The target was a squalene/phytoene synthase family protein from Betaproteobacteria, possibly a single domain of it.

Target sequence: DKMGLALQLTNIIRDVGEDARQGRIYLPIEEMQKFDVPANVIMQCKPTDNFAKLMQFQVDRARETYREAMLLLPAADKKSQKVGLIMSAIYYALLNEIDRDGAQNVLTYKIAIPSPRKKRIALKTWLFGFKP

Starting binder sequence: SDEEDEEYELTLRKGNKEYRFTVSGDEDDIAAQIYRALKMVADDDDEIEDFLEKLAKSDLDEEVYSDDDDDFSLRLKKLN

In silico complex, binder last:
Amino acid sequence: DKMGLALQLTNIIRDVGEDARQGRIYLPIEEMQKFDVPANVIMQCKPTDNFAKLMQFQVDRARETYREAMLLLPAADKKSQKVGLIMSAIYYALLNEIDRDGAQNVLTYKIAIPSPRKKRIALKTWLFGFKP
Amino acid sequence: SDEEDEEYELTLRKGNKEYRFTVSGDEDDIAAQIYRALKMVADDDDEIEDFLEKLAKSDLDEEVYSDDDDDFSLRLKKLN
């Protein structure tokens, strides 16, 4: 479903640098070619302006995917899927932090949401729902 | 504008003790206040995490109870 895709996209974005250091790239090759980002830029941790543009595209698409997922989710399912929605809200907050920090930085280090903030997001989402 | 923020009575129970708080404001304010109250009452962050997992699986939108005296429970009641 669309929410599962949004979570997957967020994981791929967060992990670009870590995956590269393990010899893997999960970004679509077609998109890397479109933005003129060769694999060695990623594998050798050499972020370029084109890499930054590629990563902004990834973030923008992930954000839109969250919004689409919530628009498609029936109201009855929002109550029955609270555990999933809490997880989605936490991942969405992570995506926003990656965006604020500068998405190209995922090549160098991995951003995490502090545990107290995750707990506040969980409470907010449980009480008021997830609203991307 | 004179739009009123929401106001709730928060009741936390742990063992034979009961703690009551008034929490108010927008959604982020209320969530933060509830979290701070949980921090004041719980033994550690693991207890809070365990409780929040139970809360996430609950069918109740506004209120969670436990009848076990050793359990941690929460009640949230909207004030008019």

All structures and outcomes here are computed predictions, with no affinity measurements behind them.

The first mutant, D61M, underperformed the starting design in silico. The aspartate, in a binder loop, had only grazed the target's K79, K82 and W126, and methionine made no lasting contact. A negative charge near two lysines may have been useful even without a salt bridge.

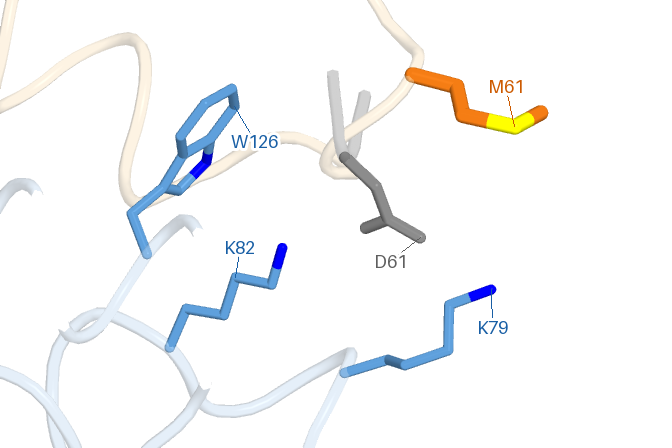
D61M beside target K79, K82 and W126, with the old side chain in gray, the new one in orange and target residues in blue. Only one of the repeated predictions is pictured each time, with dashes for its possible hydrogen bonds; the text goes by what most predictions agree on, which may be fewer bonds.

K57Q, in the binder's second helix, was predicted to be harmless but no improvement. Lysine and glutamine both just brushed the target's V83, so the charge seemed to matter little. The starting design remained the parent, the best so far.

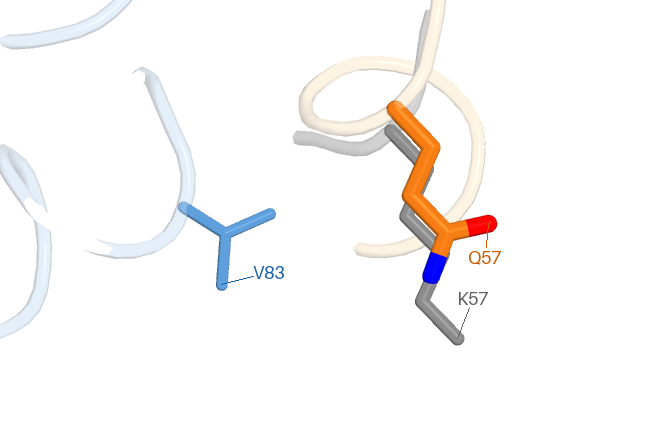
K57Q with target V83.

Y35E, in the first helix, was predicted to be harmful. The tyrosine had lain against the target's P116, K119, R120 and L123, whereas glutamate offered only a salt bridge to R120. The pose shifted, rearranging contacts elsewhere and pulling binder I34 and L38 off target L123. An ion pair was apparently a poor exchange for the ring's broad packing.

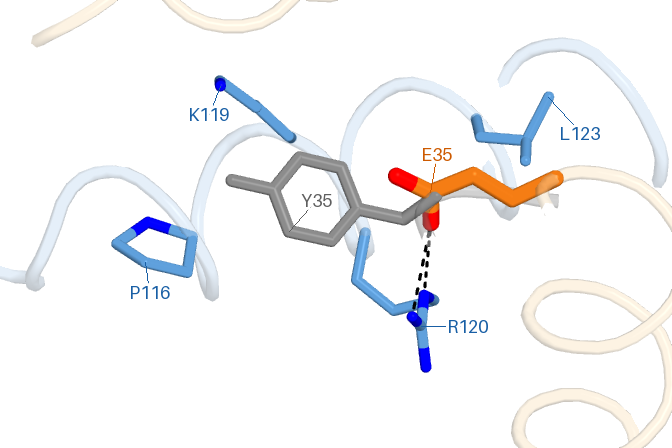
Y35E with target P116, K119, R120 and L123.

With L60P, the binder outperformed the parent in silico by a wide margin. This loop leucine had hardly reached the target's W126, but proline sat against both W126 and L127. Binder S58 gained a backbone hydrogen bond to W126, binder D59 formed a salt bridge with target K79, and binder Y8 settled onto L127. Proline restricts the backbone, and probably held the loop in a shape that suited this surface. This mutant became the parent.

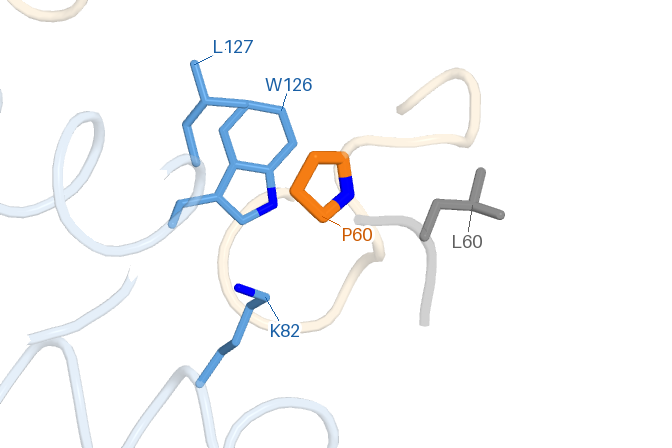
L60P with target K82, W126 and L127, the old binder superimposed on the new pose.

L52M and L55I, together in the second helix, underperformed in silico. Methionine kept the leucine's contacts with target K119 and L123 and added A122, while isoleucine retained both the packing and the backbone hydrogen bond to target W126. The losses lay elsewhere, as binder Y8 left target L127 and binder L76 left W126. Neither substitution could be singled out.

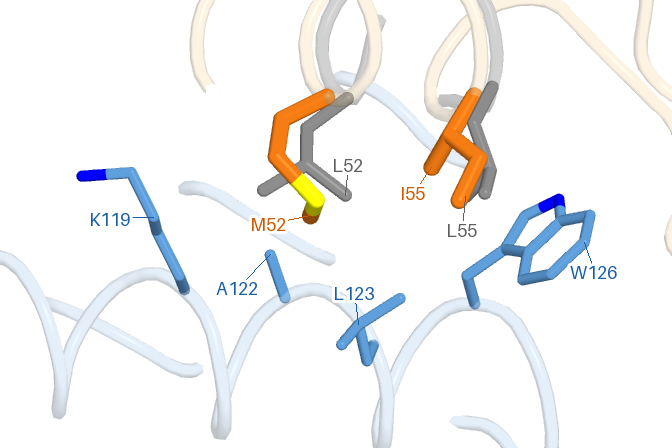
L52M and L55I with target K119, A122, L123 and W126.

On its own, L52M was predicted to be harmless, and the parent was kept. The side chain stayed on the target's L123 and traded K119 for A122, suggesting that either flexible hydrophobic residue could serve here.

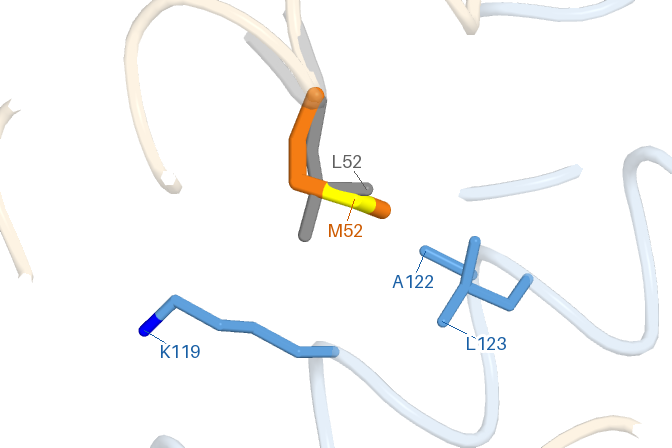
L52M with target K119, A122 and L123.

Combining I34Y with E49Y was predicted to be very harmful. In the parent, I34 in the first helix had rested on the target's L123, and E49 in the second had lightly touched its K119. The mutant could not be placed reliably on the target. Crowding by a ring at position 34 was plausible, but there were no trustworthy contacts to show it.

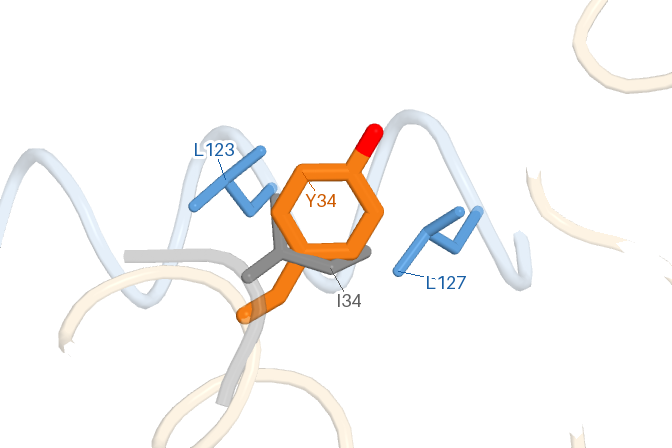
I34Y with target L123 and L127.

The E49D mutant underperformed in silico. Aspartate formed a salt bridge with the target's K119, which glutamate had only skimmed, so the contacts did not explain the result. Aspartate's poorer fit to helices may have outweighed the ion pair.

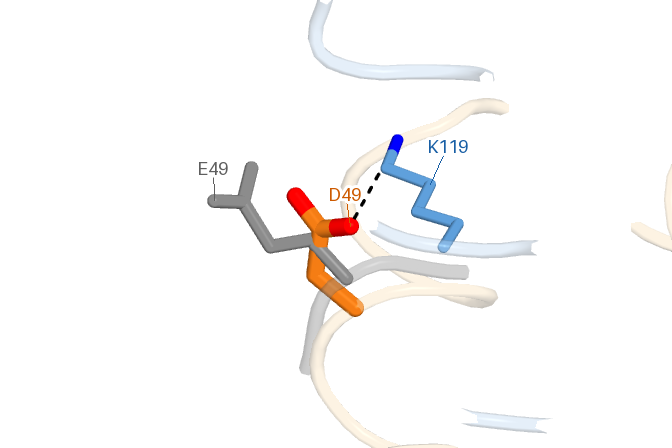
E49D with target K119.

Y8P with A31L fell far short of the parent in silico. Y8, on the binder's first strand, had covered target L127 and F128, and A31, in the first helix, had nestled against target L123 and K124. No dependable binding mode emerged. Proline could have disrupted the strand, or leucine could have overfilled a close approach between helices.

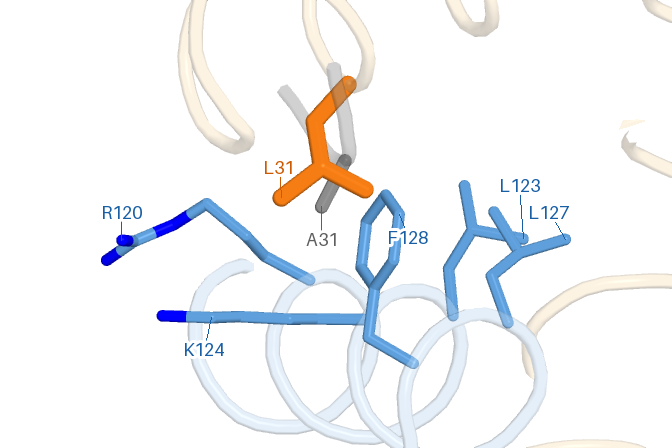
A31L with target R120, L123, K124, L127 and F128.

K77R, on the third strand, was predicted to be harmful. Neither lysine nor arginine made sustained contact with the target, so the interface offered no explanation.

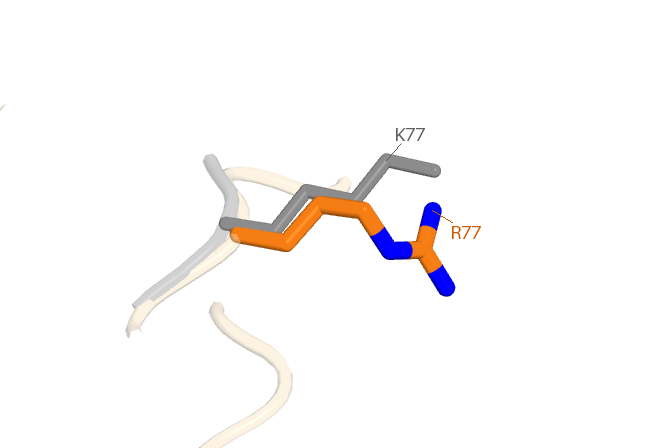
K77R, with no target residue near enough to be drawn.

L38V underperformed badly in silico. From the first helix, leucine had reached the target's L123. The shorter valine did not, and binder Y8 also lost target L127. Valine is less comfortable in a helix and fills less space, so the binder's own packing may have suffered too.

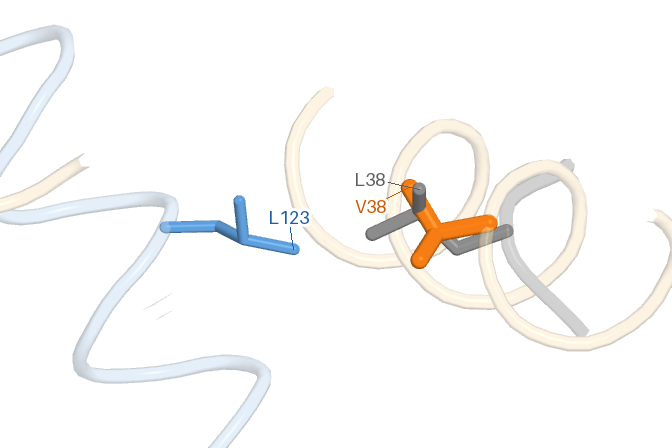
L38V with target L123.

The pair A56N and P60R was predicted to be strongly harmful. Alanine in the second helix had packed against the target's V83, while the polar asparagine merely skirted V83, I86 and W126. Arginine lost the proline's hold on target W126 and L127, and the contacts of binder Y8, S58 and D59 that had arrived with proline disappeared. That fitted a role for proline in organizing the loop, although asparagine may have shared the blame.

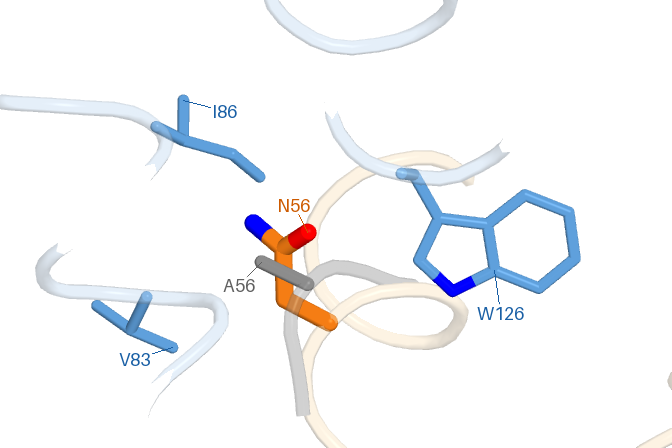
A56N with target V83, I86 and W126.

E49Y alone underperformed in silico. Tyrosine gave up the glutamate's slight contact with target K119 and found nothing in its place. As with aspartate, the loss may have reflected how well glutamate suited a helix near a lysine. The setback was smaller than with I34Y included, which suggested that I34Y had added damage of its own.

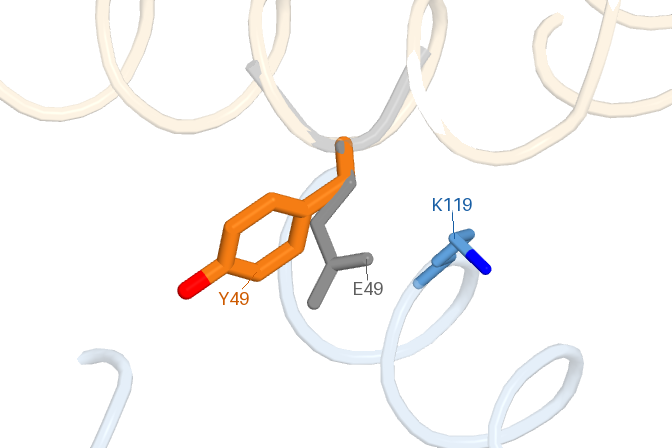
E49Y with target K119.

Together, E27V and Y35A were predicted to be severely harmful. E27 had packed against target K124 and F128 and paired with K131, while Y35 had spanned the target from P116 to L123. With both first-helix side chains cut back, no convincing complex was obtained, and their separate costs were unknown.

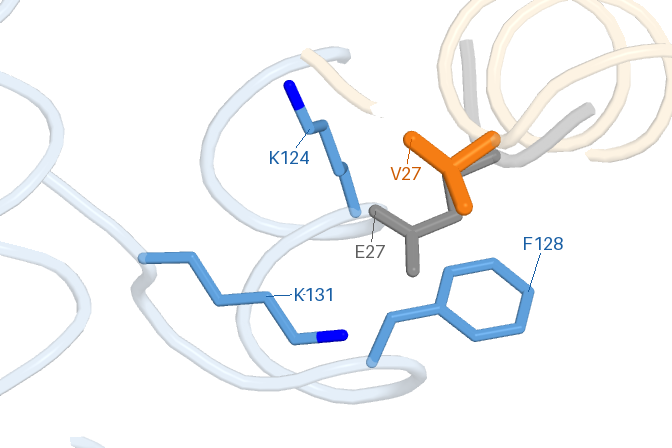
E27V with target K124, F128 and K131.

The mutant carrying E27D and L74F also underperformed heavily in silico. Aspartate preserved the contacts with target K124, F128 and K131, and phenylalanine, on the third strand, stayed on target W126. Binder D61 even gained a salt bridge to target K79. However, binder Y8 and P60 both came off target L127, and binder A56 came off target V83. One or both substitutions may have subtly changed how the binder sat.

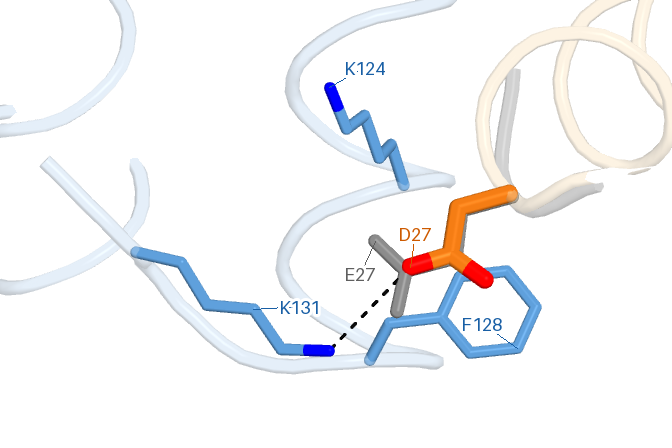
E27D with target K124, F128 and K131.

For L55F with L76E, the predicted harm was large. Phenylalanine kept the packing and hydrogen bond to target W126 and added L123, but glutamate on the third strand lost W126 and retained only L127. Binder E49 moved onto target K119, while binder Y8, A31 and A56 lost their contacts with target L127, L123 and V83, respectively. A charge against a hydrophobic patch and a bulkier residue at 55 were both possible causes.

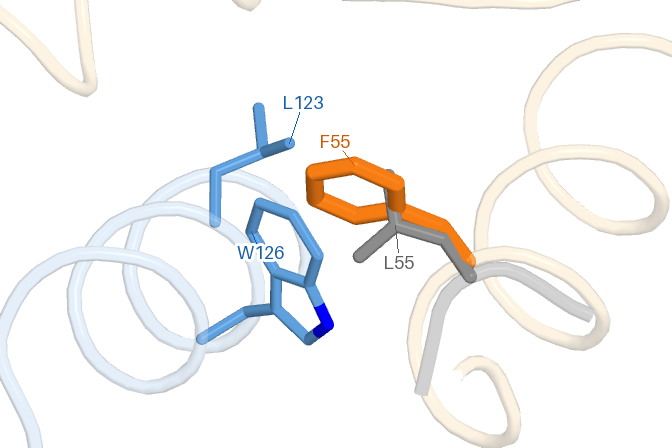
L55F with target L123 and W126.

E6Y with A56L was predicted to be helpful. In a binder loop, tyrosine packed against the target's F128, which glutamate had scarcely touched. Where alanine had met only target V83, leucine reached I86, A122, L123 and W126. Binder L38 lost target L123 and binder L74 lost W126, but the new hydrophobic packing presumably more than compensated. Both substitutions were carried into the new parent, without either having been tested alone.

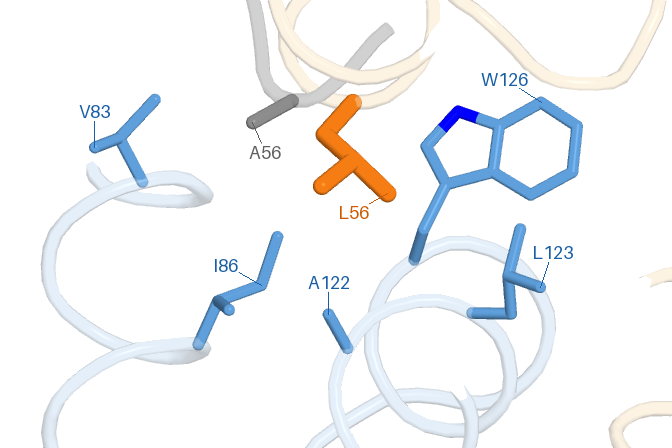
A56L with target V83, I86, A122, L123 and W126.

On that parent, L55I was predicted to be harmless and was not adopted. Isoleucine packed on the target's W126 and kept the backbone hydrogen bond, just as leucine had. L52M and L55I had thus each been tolerated singly, though on different parents, so their joint cost may have arisen from the combination.

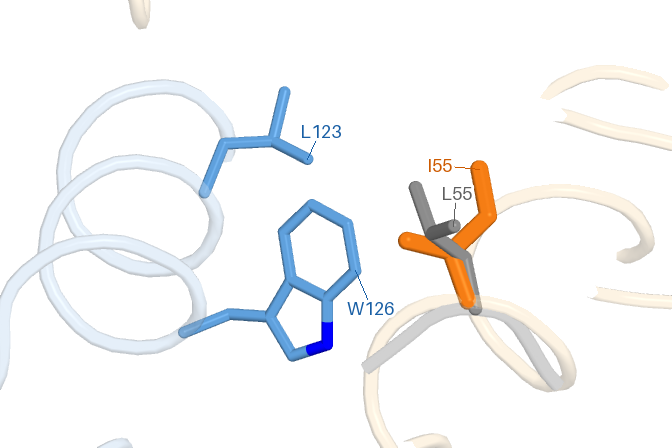
L55I with target L123 and W126.

The best design overall carried E6Y, A56L and L60P. It far outperformed the starting design in silico, and its interface was predicted with confidence.

Final binder sequence: SDEEDYEYELTLRKGNKEYRFTVSGDEDDIAAQIYRALKMVADDDDEIEDFLEKLLKSDPDEEVYSDDDDDFSLRLKKLN

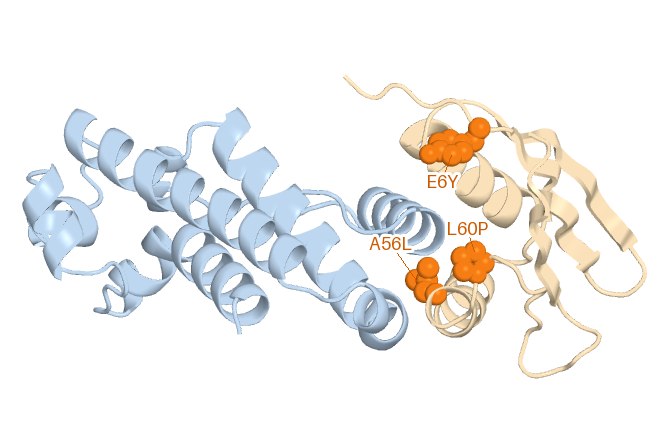
The final complex, with the target in pale blue, the binder in pale orange and side chains that differ from the start as orange spheres.

The predictions favored a binder that covered the target's hydrophobic helical face at L123, W126, L127 and F128. On the binder's first helix, that meant aliphatic residues at 30 and 34, a small one at 31, leucine at 38 and a tyrosine at 35 lying across target P116, K119 and R120. On the second helix, it meant medium-sized hydrophobic residues at 52 and 55, with leucine at 56 reaching toward target I86 and A122. Tyrosines at binder positions 6 and 8 and leucine at 76 completed the cover. The clearest single gain came from proline at binder position 60, which packed on target W126 and L127 and appeared to position the neighboring loop.

Around this patch, the favored design set acidic binder residues against target lysines: E27 with K131, D28 with K124, E49 with K119 and D59 with K79. The predictions argued against trading broad packing for a salt bridge, shortening L38, or replacing E49 or D61 as tried here. Polar residues at binder positions 56 and 76 and extra bulk at 31 and 34 also looked risky, although those were only tested alongside other substitutions.